How does a small binder grip a surface crowded with negative charge? The site on this target, small ubiquitin-related modifier 3-like, is rich in aspartate and glutamate, with only a little hydrophobic surface between them. Carboxylates are comfortable in water, so a binder that covers them has to offer something in exchange.

The target: MSEDKPKEGVKTENDHINLKVAGQDGSVVQFKIKRHTPLSKLMKAYCERQGLSIRQIRFRFDGQPINETDTPAQLEMEDEDTIDVFQQQTGGSC

The starting nanobody: EVQLVESGGGVVQPGGSLRLSCAASGFKSNRGLMYWYRQAAGIERELIASIYSSGLARYADSVKGRFTISRDNSENTMYLQMNSLRAEDTGLYYCVKQQRLRISSTRRELEDHWGQGTLVTVSS

All structures and binding outcomes here were computed, not measured. Residues are numbered sequentially along each chain, not by an antibody scheme. Every mutation was on the nanobody, and each step was compared with the baseline, the best design up to then.

## Step 1: Leu33, Arg100 and Ile103

Leu33→Tyr/Arg100→Tyr/Ile103→His produced weaker predicted binding. Leu33 had rested against the target's Gln64, Arg100 had bonded to its Asp62 and Glu76 backbone, and Ile103 had no regular partner. The variant could not be placed reliably, and no single mutation could be blamed.

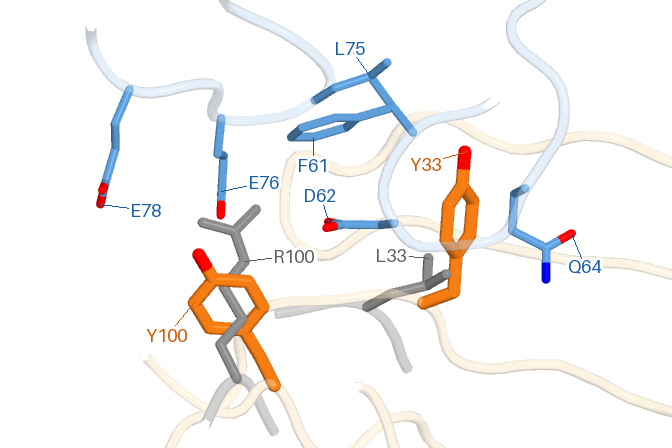
Arg100→Tyr/Leu33→Tyr, with old side chains in gray, new ones in orange, and target residues including Asp62, Gln64 and Glu76 in blue. These views use one predicted model apiece and draw its polar contacts as dashes; only those that persist from model to model count as bonds in the text.

## Step 2: Tyr52, Leu56 and Arg108

In the model, Tyr52→Leu/Leu56→Tyr/Arg108→Ile performed worse than the baseline, with no dependable pose. Tyr52 had leaned on the target's Leu75, while Leu56 only grazed the surface. Isoleucine could not replace Arg108's salt bridges to target Asp62 and Asp81, one plausible cost.

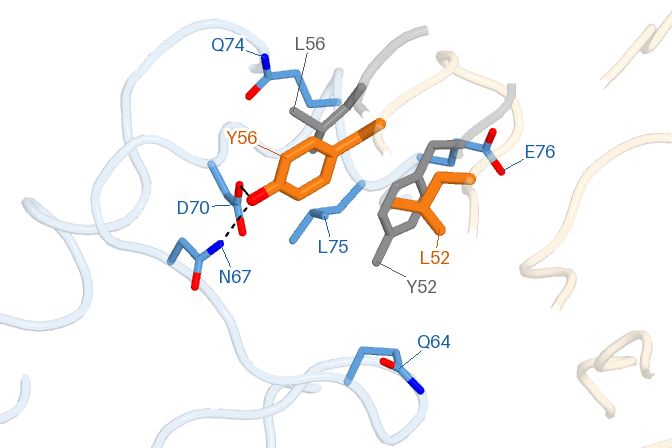
Leu56→Tyr/Tyr52→Leu near target Asp70, Gln74 and Leu75.

## Step 3: Arg58

The model said Arg58→Leu weakened the interface. This CDR2 arginine had made a salt bridge to the target's Asp70 and a hydrogen bond to its Pro65 backbone. Leucine's side chain can do neither, which probably explains why the pose became uncertain.

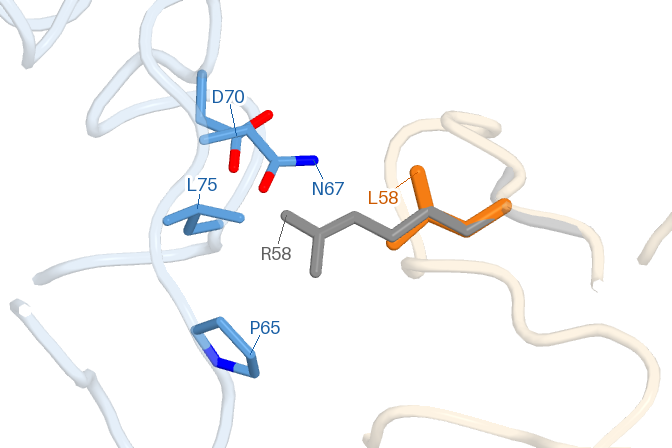
Arg58→Leu, overlaid on the earlier pose, near target Pro65 and Asp70.

## Step 4: Tyr52, Ile103 and Thr106

Versus the baseline, Tyr52→Trp/Ile103→Lys/Thr106→Gly was predicted to bind far better, and all three mutations were kept. Where tyrosine had packed against the target's Leu75, tryptophan spread across Gln64, Leu75 and Glu76. Lys103 had no steady partner, and Gly106 gave up a backbone hydrogen bond to target Thr82, merely brushing Glu80.

The broader ring is the most visible explanation, but extra positive charge near an acidic surface, or a more flexible CDR3, may also have helped.

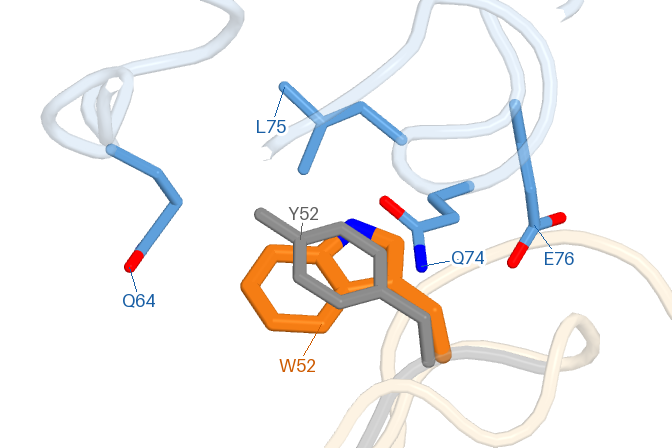
Tyr52→Trp beside target Gln64, Leu75 and Glu76.

## Step 5: Arg108

Arg108→Asp produced much weaker predicted binding. The arginine had bridged the target's Asp62, Glu78 and Asp81, whereas aspartate held no lasting contact and was presumably repelled by that cluster. The binder's Arg100 picked up Asp81 but lost its packing against Glu76.

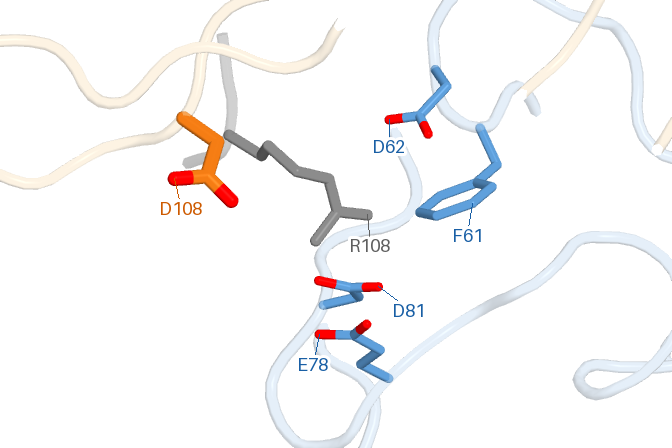
Arg108→Asp with target Asp62, Glu78 and Asp81.

## Step 6: Gly32 and Arg58

Gly32→Thr/Arg58→Asn fared far worse than the baseline in prediction, and its placement was unclear. Gly32's backbone had hydrogen-bonded to the target's Glu76. Threonine may have crowded that spot, and asparagine lacks the reach and charge that Arg58 offered target Asp70.

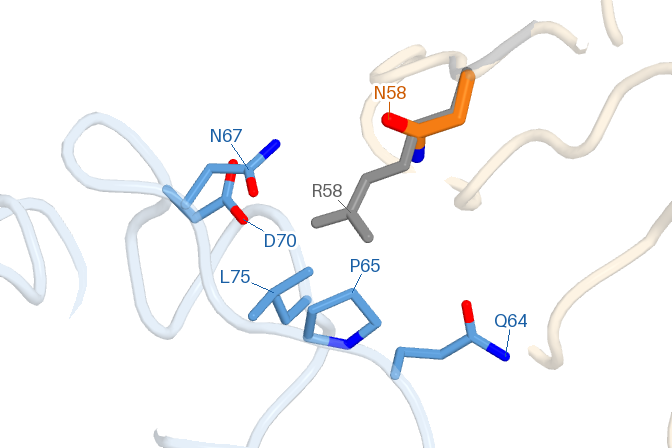
Arg58→Asn, overlaid on the earlier pose, near target Pro65 and Asp70.

## Step 7: Ser54, Arg58 and Arg107

According to the model, Ser54→Asp/Arg58→Asn/Arg107→Ser greatly weakened the interface. The original residues had engaged the target's Gln74, Asp70 and Asp84, respectively. No trustworthy pose emerged, but removing two positive charges and adding a negative one likely suited this acidic site poorly.

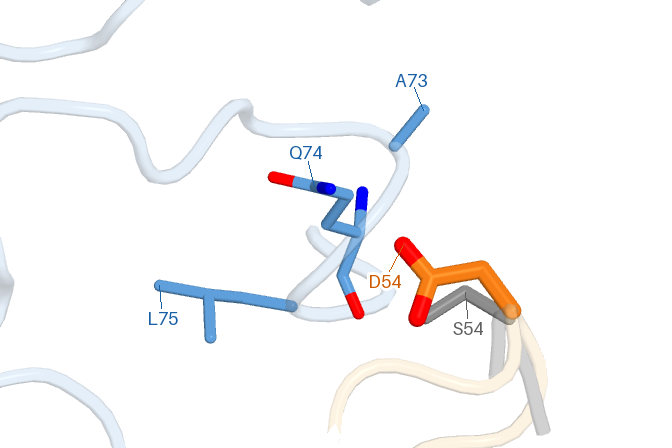
Ser54→Asp, overlaid on the earlier pose, near target Ala73, Gln74 and Leu75.

## Step 8: Leu110

Leu110→Phe was predicted to bind far worse than the baseline. Leucine had lain against the target's Asp62, and with phenylalanine the complex had no settled arrangement. Both are hydrophobic, so the trouble was probably the ring's size or shape.

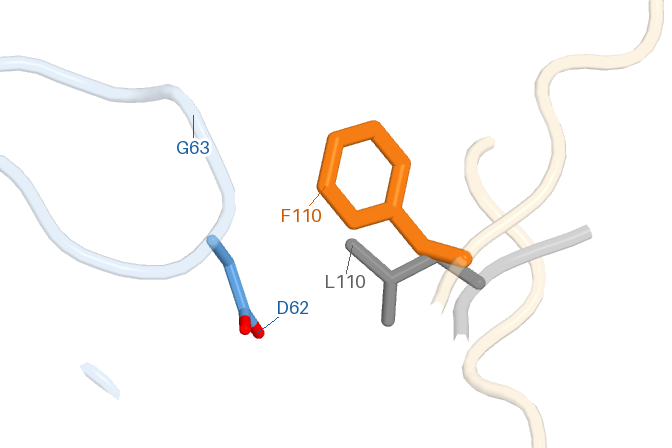
Leu110→Phe beside target Asp62 and Gly63.

## Step 9: Arg58, Gly106 and Leu110

Arg58→Gln/Gly106→Glu/Leu110→Lys gave much weaker computed binding. It removed the charge paired with target Asp70, put an acid where glycine had skimmed target Glu80, and replaced the leucine lying on target Asp62. Any of these could have hurt, and there was no reliable structure to consult.

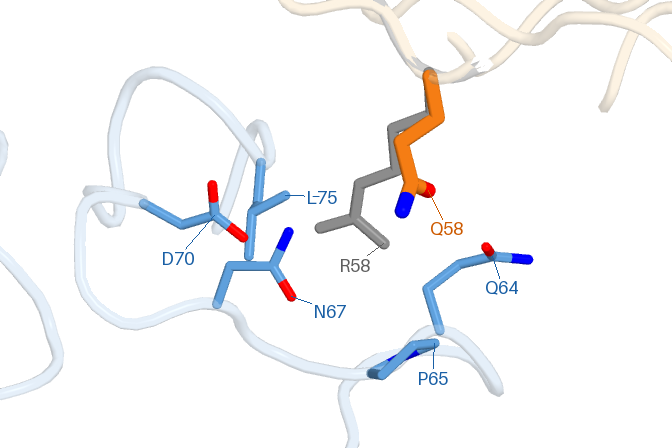
Arg58→Gln, overlaid on the earlier pose, near target Pro65 and Asp70.

## Step 10: Leu33 and Arg58

The modelled Leu33→Ile/Arg58→Met variant performed worse than the baseline. Isoleucine still touched the target's Gln64, and methionine lay against its Pro65, but arginine's hydrogen bond and salt bridge were gone. The binder's Arg31 also lost a salt bridge to target Glu76. Extra packing by binder Trp52 and Leu56 apparently could not repay those polar losses.

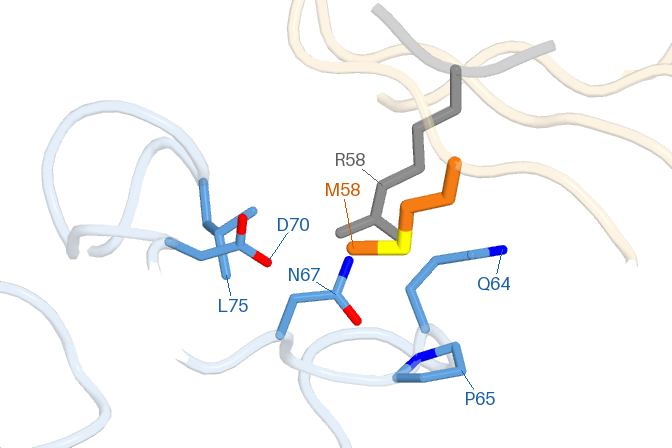
Arg58→Met near target Pro65, Asn67 and Asp70.

## Step 11: Tyr35

The model said Tyr35→His strengthened the interface, and it joined the baseline. Tyrosine had made no consistent contact, histidine only grazed the target's Gln64, and the binder's Gly32 lost its hydrogen bond to Glu76. These contacts do not explain the gain.

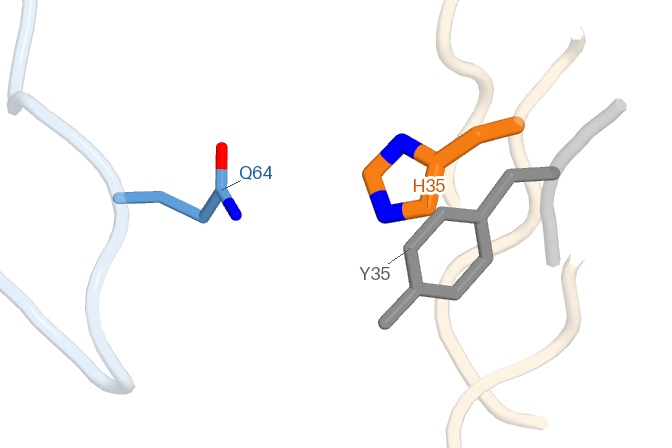
Tyr35→His near target Gln64.

## Step 12: Trp52, Leu56 and Arg107

Versus the baseline, Trp52→Tyr/Leu56→Ile/Arg107→Ser was expected to bind far worse, and it found no convincing pose. It shrank the ring spanning target Gln64, Leu75 and Glu76, reshaped the side chain on Gln74, and removed the charge facing Asp84. The result fits a role for tryptophan without isolating it.

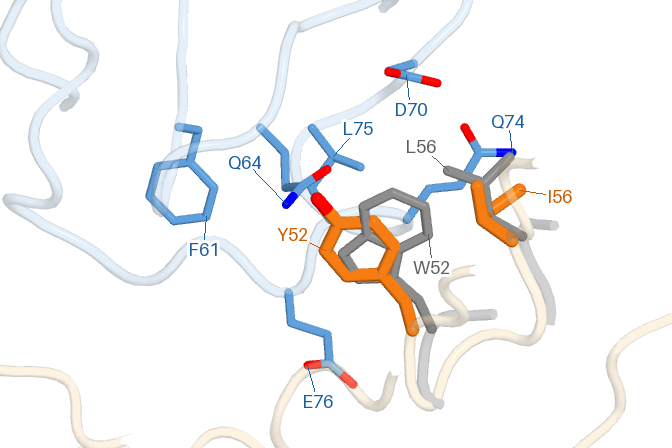
Trp52→Tyr/Leu56→Ile with target Gln64, Gln74, Leu75 and Glu76.

## Step 13: Lys28 and Asn30

Lys28→Thr/Asn30→Thr left predicted binding essentially unaltered, and the baseline stayed. Neither CDR1 position held on to the target before or after, which probably explains the tolerance.

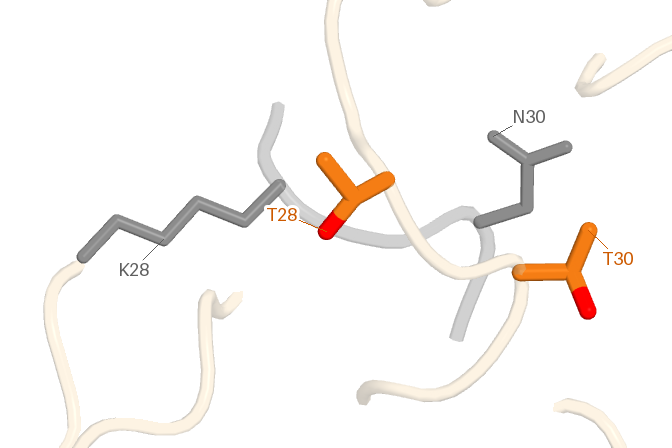
Lys28→Thr/Asn30→Thr, with no target residue close enough to draw.

## Step 14: Lys28

Alone, Lys28→Thr performed about on par with the baseline in the model and was not adopted. Again neither side chain engaged the target, suggesting that a positive charge is not useful just anywhere on the binder.

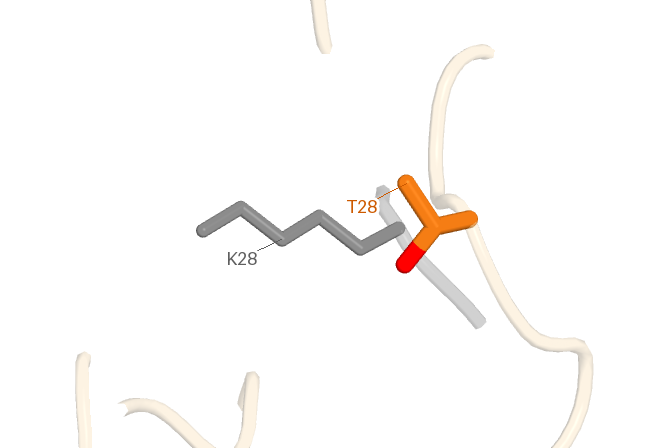
Lys28→Thr, with no target residue close enough to draw.

## Step 15: Leu33 and Arg58

Leu33→His/Arg58→His sharply weakened the modelled interface. Position 33 moved from the target's Gln64 to Asp62. His58 hydrogen-bonded to target Asn67 and Asp70, but lacked the salt bridge and the bond to Pro65. In CDR3, Arg100 lost its bridge to target Glu78 and Gly106 a backbone bond to Thr82. A shorter, mostly neutral histidine seems a poor substitute for arginine, though His33 may share the blame.

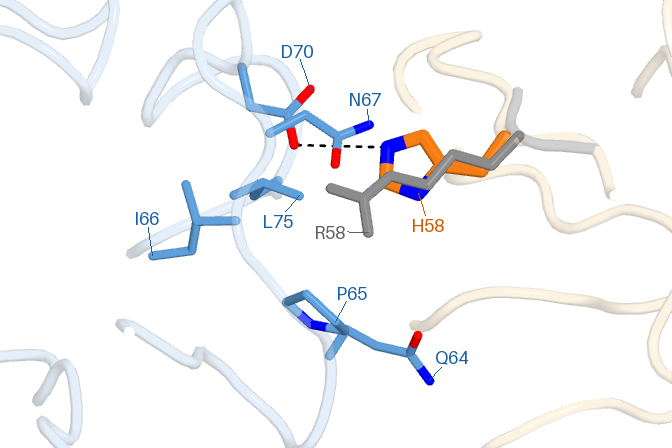
Arg58→His with target Pro65, Asn67 and Asp70.

## Step 16: Gly32, Arg58 and Arg108

Gly32→Ala/Arg58→Lys/Arg108→Tyr was predicted to bind far worse than the baseline, with its position left in doubt. Gly32 had been in only faint contact. Lysine preserved the charge at 58, though not arginine's forked hydrogen-bonding group, and tyrosine removed the charge serving target Asp62, Glu78 and Asp81. Whether lysine alone would do remained unknown.

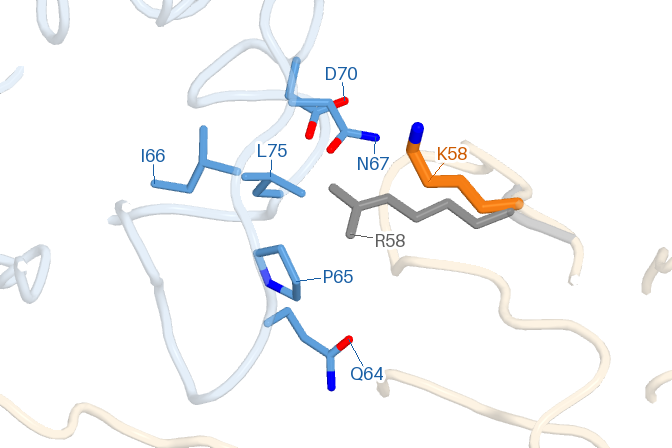
Arg58→Lys, overlaid on the earlier pose, near target Pro65 and Asp70.

## Step 17: Trp52 and Ser53

Trp52→Lys/Ser53→Lys produced much weaker predicted binding and no clear pose. Trp52 had supplied broad packing, while Ser53 had held the target's Glu76 through both backbone and side chain. Here, close fit seemed to matter more than complementary charge.

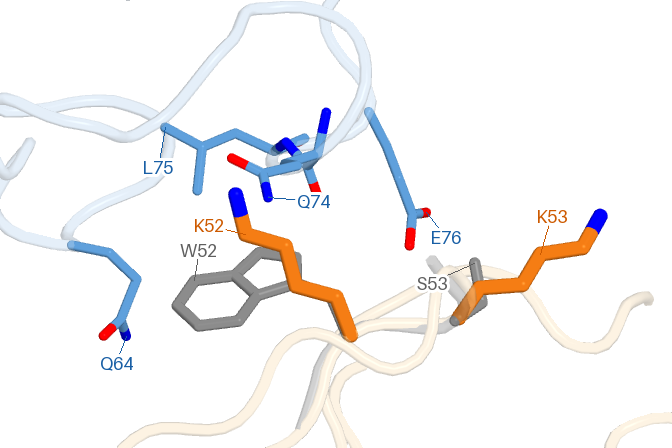
Trp52→Lys/Ser53→Lys, overlaid on the earlier pose, near target Gln64, Leu75 and Glu76.

## Step 18: Lys28 and Arg100

Lys28→Thr/Arg100→Leu outperformed the baseline in prediction, and both mutations were carried forward. Since Lys28→Thr alone had been neutral, the gain likely came from position 100. Yet Arg100 had bonded to the target's Asp62, Glu78 and Glu76 backbone, and leucine made no stable contact.

The rest of CDR3 adjusted: Lys103 traded a hydrogen bond to target Asp79 for a salt bridge to Glu78, Ser105 gained a backbone bond to target Thr82 as Gly106 lost one, and Arg108 settled against target Asp62. Perhaps removing one of several competing cations let the loop sit better.

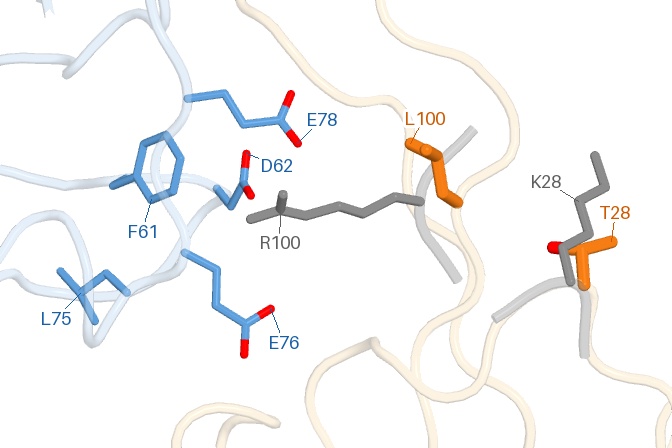
Arg100→Leu/Lys28→Thr, with target Asp62, Glu76 and Glu78.

## Step 19: Arg31 and Arg107

The model said Arg31→Gly/Arg107→Ser weakened the interface. Salt bridges to the target's Glu76 and Asp84 disappeared, and neither replacement found a partner. Binder Ser105 and Gly106 also let go of target Thr82, and Arg108 of Glu78, hinting that Arg107 had helped hold CDR3 in place.

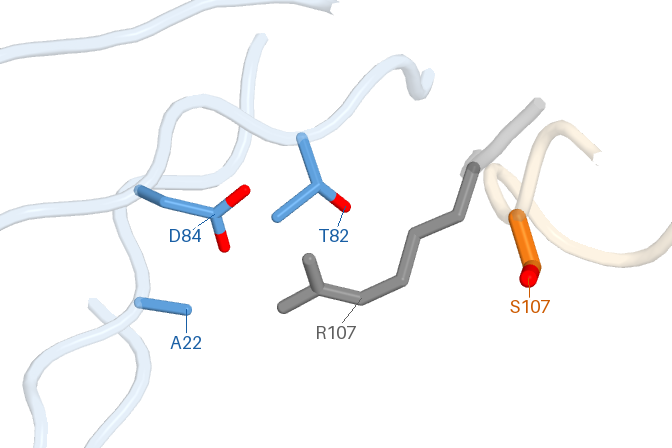
Arg107→Ser near target Ala22, Thr82 and Asp84.

## What the target wants

The best design came from step 18 and was predicted to bind far better than the start. It carried Lys28→Thr/Tyr35→His/Tyr52→Trp/Arg100→Leu/Ile103→Lys/Thr106→Gly.

Its sequence: EVQLVESGGGVVQPGGSLRLSCAASGFTSNRGLMHWYRQAAGIERELIASIWSSGLARYADSVKGRFTISRDNSENTMYLQMNSLRAEDTGLYYCVKQQLLRKSSGRRELEDHWGQGTLVTVSS

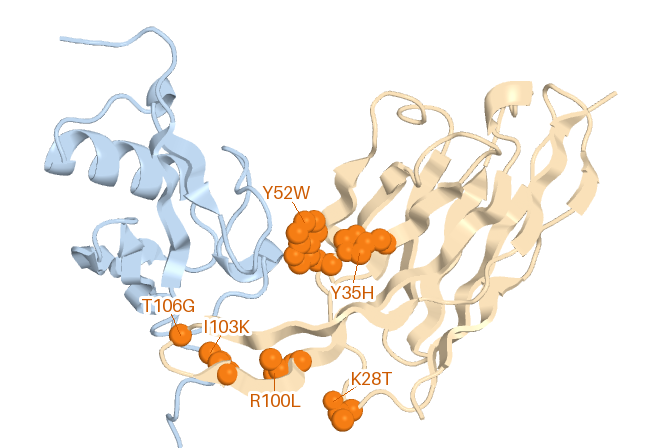
The final complex, with the target in pale blue, the binder in pale orange, and side chains that differ from the start as orange spheres.

The predictions favor positive side chains placed to meet particular acids. The clearest cases are binder Arg58, on target Asp70 and the Pro65 backbone, and Arg108, in the cluster of Asp62, Glu78 and Asp81. Binder Arg31, Lys103 and Arg107 add salt bridges, though none was tested alone.

They also favor a broad aromatic at binder position 52 over target Gln64, Leu75 and Glu76, small hydrogen-bonding serines at 53 and 54, and leucines for packing at 33, 56 and especially 110. The backbone at 105 and 106 holds target Thr82. Histidine at 35 and leucine at 100 were preferred despite little direct contact.

The changes to avoid are replacing Arg58 or Arg108, putting acids opposite the target's carboxylates, bulking up position 110, and trading the close fit at 52 and 53 for extra positive charge.